How does a small helical protein grip a surface that mixes greasy side chains with charged ones? This site, on ribosomal protein L13 from a Patescibacteria group bacterium, offers leucines, isoleucines and tyrosines among many lysines and arginines. A binder must cover the nonpolar groups without stranding charges away from water.

Target sequence: MEKNKKTTSQKTIDASGRTLGRVASEVAYFLMGKNKASFERNVYTGNKVEVVNSSKLSITPKKLESLYHTRYSGIPGGLRILKGDETASKKGLKELIRLAVYKMLPSNKLRREMMKSLKIEN

Starting binder, a 90-residue minibinder: SRFRRKAIAYLIFAMNVRFGEEIEELREKYGVSSKEIYDELLRRLEENGIDYLEFYSAYLNEDDDLYWDLDDQIAEQMRKVIADLKAENQ

Computed backbone of the complex, before any changes:
């Protein structure tokens, strides 16, 4: 009777109306497998996480602007520059979540593997 | 060029996400502007042959292995820039 042994844990996290830090922390928690009784530090179990509604993330315009740092004199208006790139614009808040999650994961070889198990949808 | 401007804008965004607290500390406690931080970062990336144009291309093309490899190299330089600027402005 085989249950849960080969089953990859899957979790869907709804980003709508939630802050970046809370979403990224929850994503990292599940990617690391901390929700499992079999959790072991430095052991990757193939947990998968899907984030939905990333376009509805709760982030103030002031916070978003500060991330693009519009006062760098070499390229003023960084947010407007990136929004003008069709490909970069399409990836908008998905990329913000990806970077935030990566920052929160332990800095080791498993981090890149964990990121491969993350899917972010608008 | 326009692509270089976009690549630099993206670089700044990515590093602000990863090092925002450290950058704020440099500004508030050490009097180091974001311009000084990123001018120094860009100088070191160019000196060490770390291709931030390729970093932006990897992002656009969803080449994750290349993206994170370059991100790790850029972040290592950023950590050194932050440490050195703190030491110089004690």

Every structure and every effect on binding described here comes from computation, not from experiment. Each step makes two replacements in the binder and is compared with the working design, the best one so far.

## Step 1: Positions 16 and 60

Asn16, in helix 1, hydrogen-bonds to the backbone of target Ser66 and Leu67, while Leu60, in helix 3, grazes target Asp85 and Lys91. What does Asn16Gln + Leu60Ile do?

Prediction: The pair is computed to be strongly unfavorable and is dropped. No reliable bound arrangement emerges. The longer glutamine may overshoot its backbone partners, though a β-branched isoleucine could also disturb helix 3.

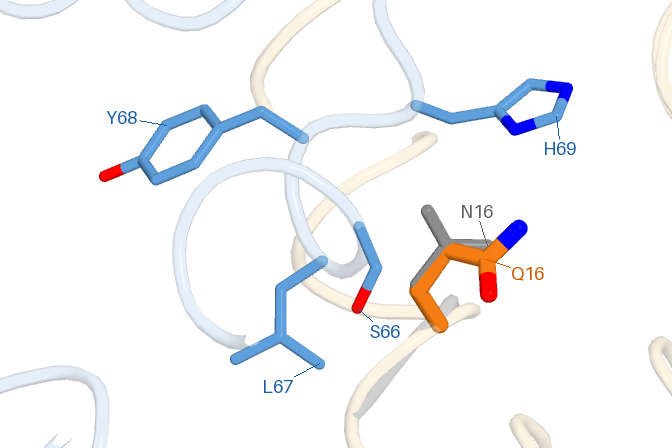
Asn16Gln, overlaid on the earlier pose near target Ser66 and Leu67, with the old side chain gray, the new one orange and target residues blue. The close-ups each come from a single predicted structure, whose polar contacts are dashed; the text counts only contacts that most of the models share.

## Step 2: Positions 13 and 71

Phe13, in helix 1, nestles among target Leu67, Tyr68, Glu95, Leu96 and Leu99. Asp71, in helix 4, skims target Tyr102. How does Phe13Trp + Asp71Met fare?

Prediction: This variant is expected to be a weaker binder and is set aside. Its placement is uncertain. Tryptophan may fit the nonpolar pocket poorly, but methionine could share the blame.

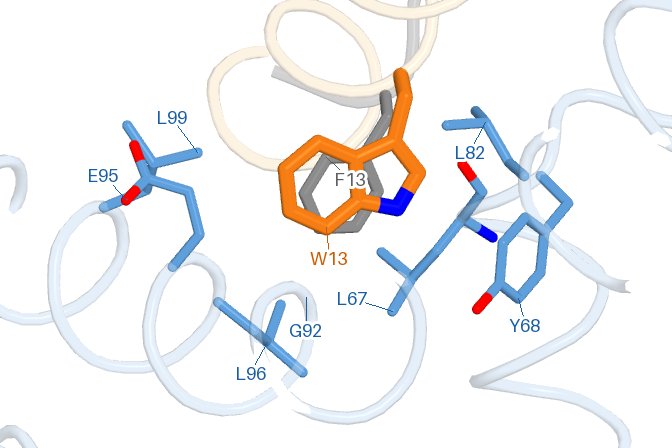
Phe13Trp among target Leu67, Tyr68, Leu96 and Leu99.

## Step 3: Positions 18 and 71

Arg18, in helix 1, makes a backbone hydrogen bond to target Lys103 and lies near the like charge of target Arg111. Asp71 only brushes target Tyr102. What follows from Arg18Glu + Asp71His?

Prediction: The pair is predicted to stabilize the complex greatly and becomes the working design. Glu18 keeps the hydrogen bond and rests against target Lys103, while His71 settles against target Tyr102. Relief of charge repulsion and better ring contact are both plausible causes.

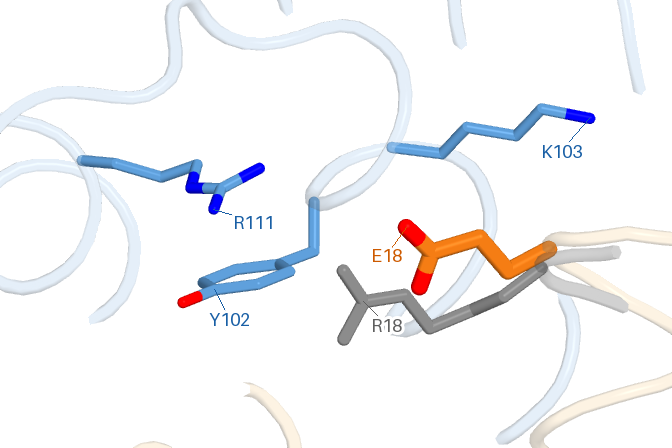
Arg18Glu near target Tyr102, Lys103 and Arg111.

## Step 4: Positions 39 and 72

Asp39, in helix 2, hydrogen-bonds to target Tyr72. The binder's Asp72, in helix 4, hydrogen-bonds to target Tyr102 and forms salt bridges with target Arg111 and Arg112. What about Asp39Ser + Asp72Gln?

Prediction: A much weaker binder is expected, so the working design stands. The model cannot dock it convincingly. Neutral glutamine cannot form salt bridges, and serine may be too short to reach the tyrosine.

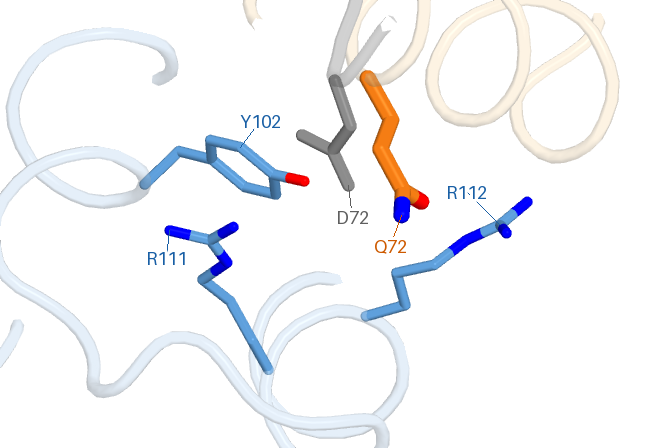
Asp72Gln beside target Tyr102, Arg111 and Arg112.

## Step 5: Positions 64 and 72

Asp64, in helix 4, pairs with target Arg98, and Asp72 with target Arg111 and Arg112. How does the complex respond to Asp64Asn + Asp72Glu?

Prediction: The replacements are predicted to be highly deleterious and are not kept. No clear binding mode results. Asparagine gives up a charge, and glutamate holds its own farther out, so lost attraction, altered geometry or both may be responsible.

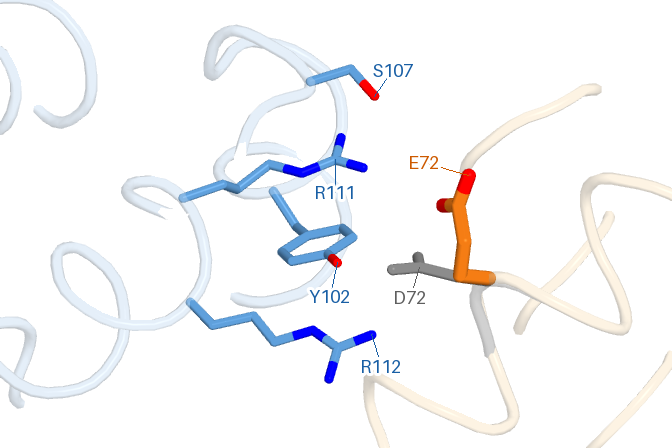
Asp72Glu, superimposed on the earlier pose near target Tyr102, Arg111 and Arg112.

## Step 6: Positions 65 and 69

In helix 4, Asp65 forms a salt bridge with target Lys116, and Asp69 with target Arg112. What is the effect of Asp65Leu + Asp69Phe?

Prediction: The pair is predicted to destabilize the complex severely and is discarded. With no dependable structure to inspect, the likely explanation is that hydrocarbon side chains leave these positive groups without partners.

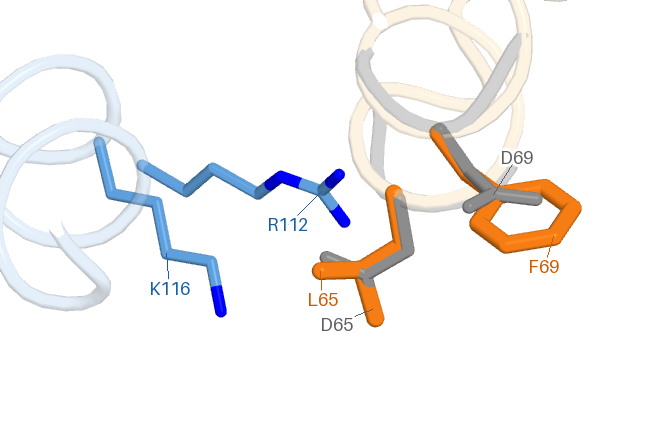
Asp65Leu + Asp69Phe, overlaid on the earlier pose beside target Arg112 and Lys116.

## Step 7: Positions 13 and 18

Phe13 touches target Leu67, Tyr68, Leu82, Leu96 and Leu99, and Glu18 lies against target Lys103. Where does Phe13Ile + Glu18Asp lead?

Prediction: The result is computed to be very unfavorable, leaving the working design unchanged. Ile13 retains only target Tyr68 and Leu82, Asp18 hardly reaches target Lys103, and the binder's Asp72 loses its bridge to target Arg111. Both smaller side chains seem to fall short, despite some new contacts elsewhere.

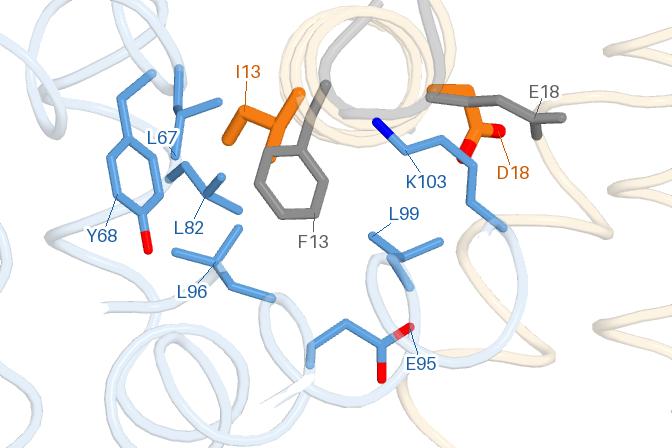
Phe13Ile + Glu18Asp with target Leu67, Tyr68, Leu82, Leu96, Leu99 and Lys103.

## Step 8: Positions 13 and 35

Phe13 occupies its leucine-lined pocket, while Lys35, in helix 2, lightly touches target Arg71 and Tyr72. What does Phe13Tyr + Lys35Gln bring?

Prediction: The pair is predicted to be deleterious and is not adopted. Gln35 gains hydrogen bonds to target Ser73, but Tyr13 loses target Leu96 and Leu99. The added hydroxyl probably suits this greasy pocket poorly, outweighing the polar gains.

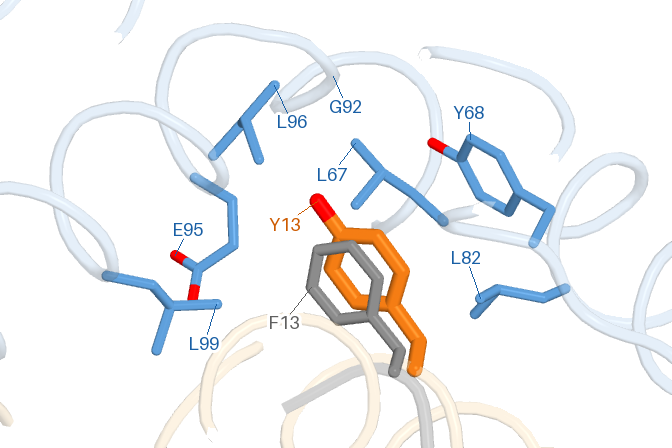
Phe13Tyr among target Leu67, Tyr68, Leu82, Leu96 and Leu99.

## Step 9: Positions 9 and 64

Ala9, in helix 1, sits against target Leu82, and Asp64 pairs with target Arg98. How does Ala9Lys + Asp64Asn turn out?

Prediction: Expect a far weaker binder; neither replacement is retained. Its position on the target is unresolved. Lysine may crowd a tight spot, but Asp64Asn also appears in step 5 and could account for the loss itself.

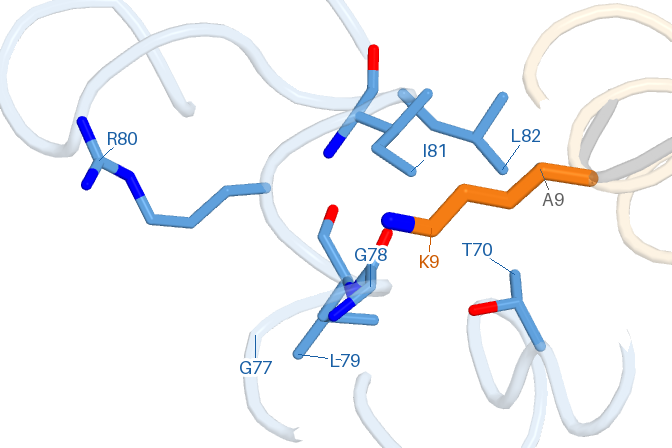
Ala9Lys, placed on the earlier pose near target Arg80, Ile81 and Leu82.

## Step 10: Positions 5 and 42

Arg5, in helix 1, grazes target Ile75 and Ile81. Leu42, in helix 2, leans on target Tyr72. What comes of Arg5Lys + Leu42Phe?

Prediction: The pair is predicted to be neutral, and the working design stays. Lys5 skims target Ile75, and Phe42 still meets target Tyr72. Both preserve the character of the old side chain, which may explain the tolerance.

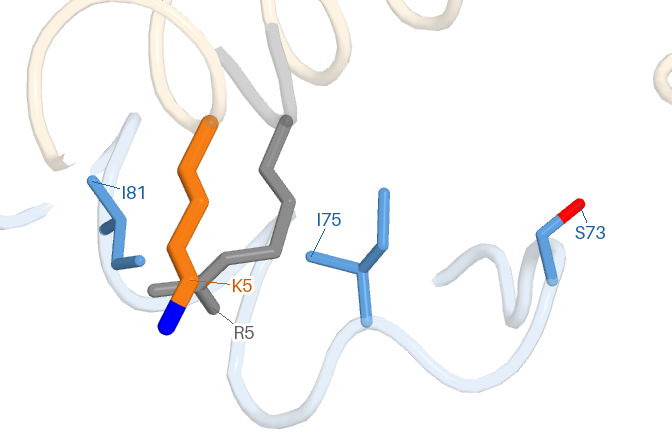
Arg5Lys near target Ser73, Ile75 and Ile81.

## Step 11: Positions 46 and 67

Glu46, in helix 2, has no consistent target partner, and the binder's Tyr67, in helix 4, just brushes target Leu99. What happens with Glu46Lys + Tyr67Leu?

Prediction: This pair is computed to be favorable and joins the working design. Lys46 also lacks a steady partner, and the binder's new Leu67 only grazes target Glu95 and Arg98. The contacts do not explain the gain.

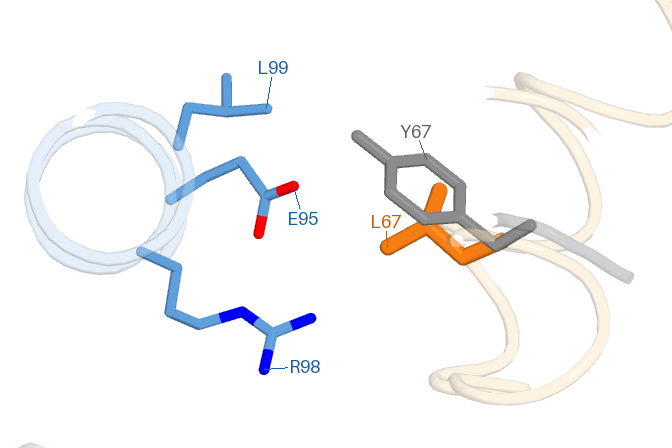
Tyr67Leu near target Glu95, Arg98 and Leu99.

## Step 12: Positions 6 and 71

Lys6, in helix 1, lies along target Ile81, and His71 against target Tyr102. How does Lys6Ala + His71Tyr compare?

Prediction: The effect is predicted to be essentially neutral, so neither is carried forward. Ala6 scarcely reaches target Ile81 and Leu82, while Tyr71 contacts target Leu99 as well as Tyr102. A small loss and a small gain may cancel, or neither may matter much.

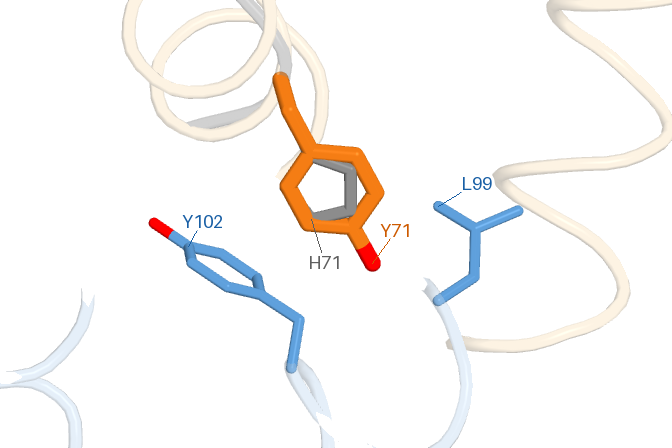
His71Tyr beside target Leu99 and Tyr102.

## Step 13: Positions 9 and 72

Ala9 now touches target Ile81, and Asp72 still engages target Tyr102, Arg111 and Arg112. What does Ala9Ile + Asp72Met do?

Prediction: The variant is expected to be a much weaker binder and is dropped. No trustworthy complex is obtained. Methionine cannot supply aspartate's polar interactions, and isoleucine, like lysine earlier, may need more room than position 9 offers.

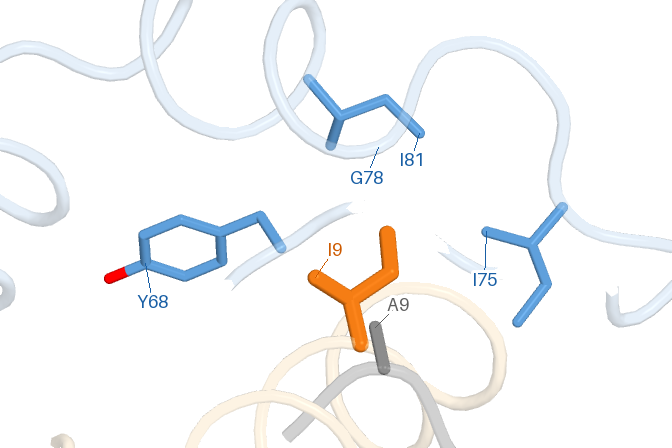
Ala9Ile near target Tyr68, Ile75, Gly78 and Ile81.

## Step 14: Positions 13 and 68

Phe13 contacts its pocket and target Glu95. The binder's Trp68, in helix 4, spans target Arg98, Leu99, Tyr102, Arg112 and Met115. What results from Phe13Leu + Trp68Phe?

Prediction: The pair is predicted to destabilize the complex markedly and is not kept. Leu13 holds the nonpolar contacts but loses target Glu95, while Phe68 loses target Arg98 and Leu99. Binder contacts with target Lys91 and Lys103 also slip. Reduced coverage is the likely cause, though the two effects cannot be separated.

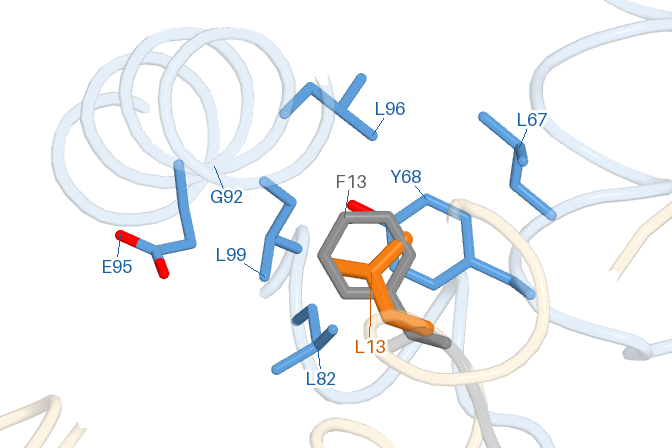
Phe13Leu among target Leu67, Tyr68, Leu82, Glu95, Leu96 and Leu99.

## Step 15: Positions 64 and 72

Asp64 forms its salt bridge with target Arg98, as Asp72 does with target Arg111 and Arg112. How about Asp64Lys + Asp72Tyr?

Prediction: Computed to be strongly unfavorable, this pair leaves the working design as it is. The binder finds no well-defined placement. Lysine probably faces repulsion from the arginine, and tyrosine substitutes uncharged bulk for a compact carboxylate.

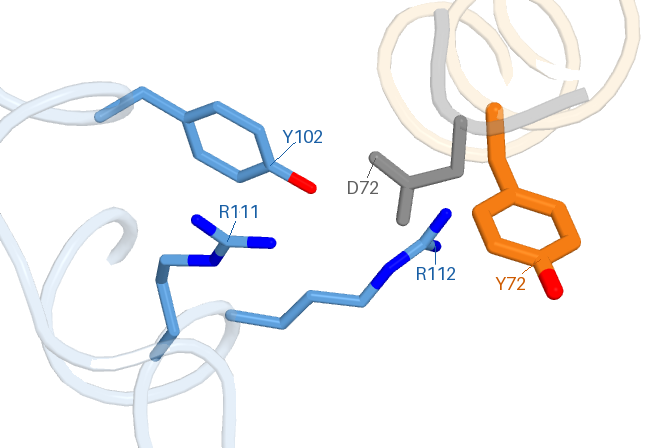
Asp72Tyr beside target Tyr102, Arg111 and Arg112.

## Step 16: Positions 5 and 14

In helix 1, Arg5 skims target Ile75, and Ala14 sits against target Leu99. What follows from Arg5His + Ala14Ile?

Prediction: The replacements are predicted to be very deleterious and are set aside. The bound geometry is uncertain. Since position 5 makes so little contact, crowding by Ile14 is the likelier cause, though it is not tested alone.

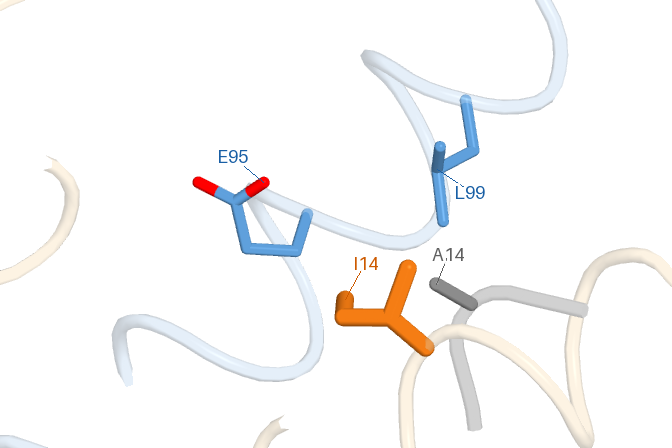
Ala14Ile near target Glu95 and Leu99.

## Step 17: Positions 6 and 10

Lys6 rests on target Ile81. Tyr10, also in helix 1, touches target Leu82 and hydrogen-bonds to target Glu95. What is the effect of Lys6Glu + Tyr10Phe?

Prediction: The pair is predicted to be beneficial and enters the working design. Glu6 forms a salt bridge with target Arg80, and Phe10 stays against target Glu95 without the hydrogen bond. The binder's Asn16 also regains its bond to the backbone of target Ser66. The new charge pair plausibly helps, but its share is not isolated.

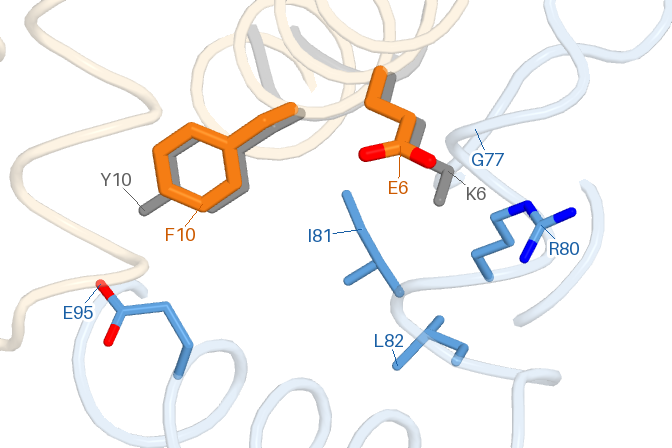
Lys6Glu + Tyr10Phe near target Arg80, Ile81, Leu82 and Glu95.

## What this target wants

The best design carries Lys6Glu + Tyr10Phe + Arg18Glu + Glu46Lys + Tyr67Leu + Asp71His. It is expected to be a far stronger binder than the start, and its interface is modelled with confidence.

Final sequence: SRFRREAIAFLIFAMNVEFGEEIEELREKYGVSSKEIYDELLRRLKENGIDYLEFYSAYLNEDDDLLWDLHDQIAEQMRKVIADLKAENQ

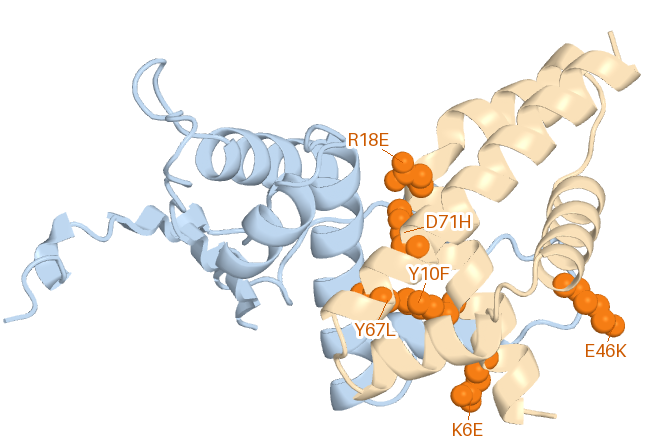
The final complex, with the target pale blue, the binder pale orange and side chains that differ from the start as orange spheres.

Because replacements always come in pairs, advice on single positions is inference. The predictions favor a nonpolar center, with binder Phe13 against target Leu67, Leu96 and Leu99, and the broad ring of Trp68 reaching from target Leu99 to Tyr102 and Met115. Binder positions 9 and 14 appear to need small side chains, and position 71 accepts a histidine or tyrosine ring beside target Tyr102. Short polar side chains suit binder positions 16 and 39, where asparagine meets the target backbone and aspartate meets target Tyr72.

Around this center, the predictions favor acids facing the target's positive groups: binder Glu6 at Arg80, Glu18 near Lys103, Asp64 at Arg98, Asp69 at Arg112, and Asp72 at Arg111 and Arg112. Length may matter as well as charge, with glutamate preferred at position 18 and aspartate at 72.

The changes to avoid, on these predictions, are replacing Phe13, shrinking Trp68, enlarging the two alanines, and neutralizing or reversing the target-facing acids of helix 4.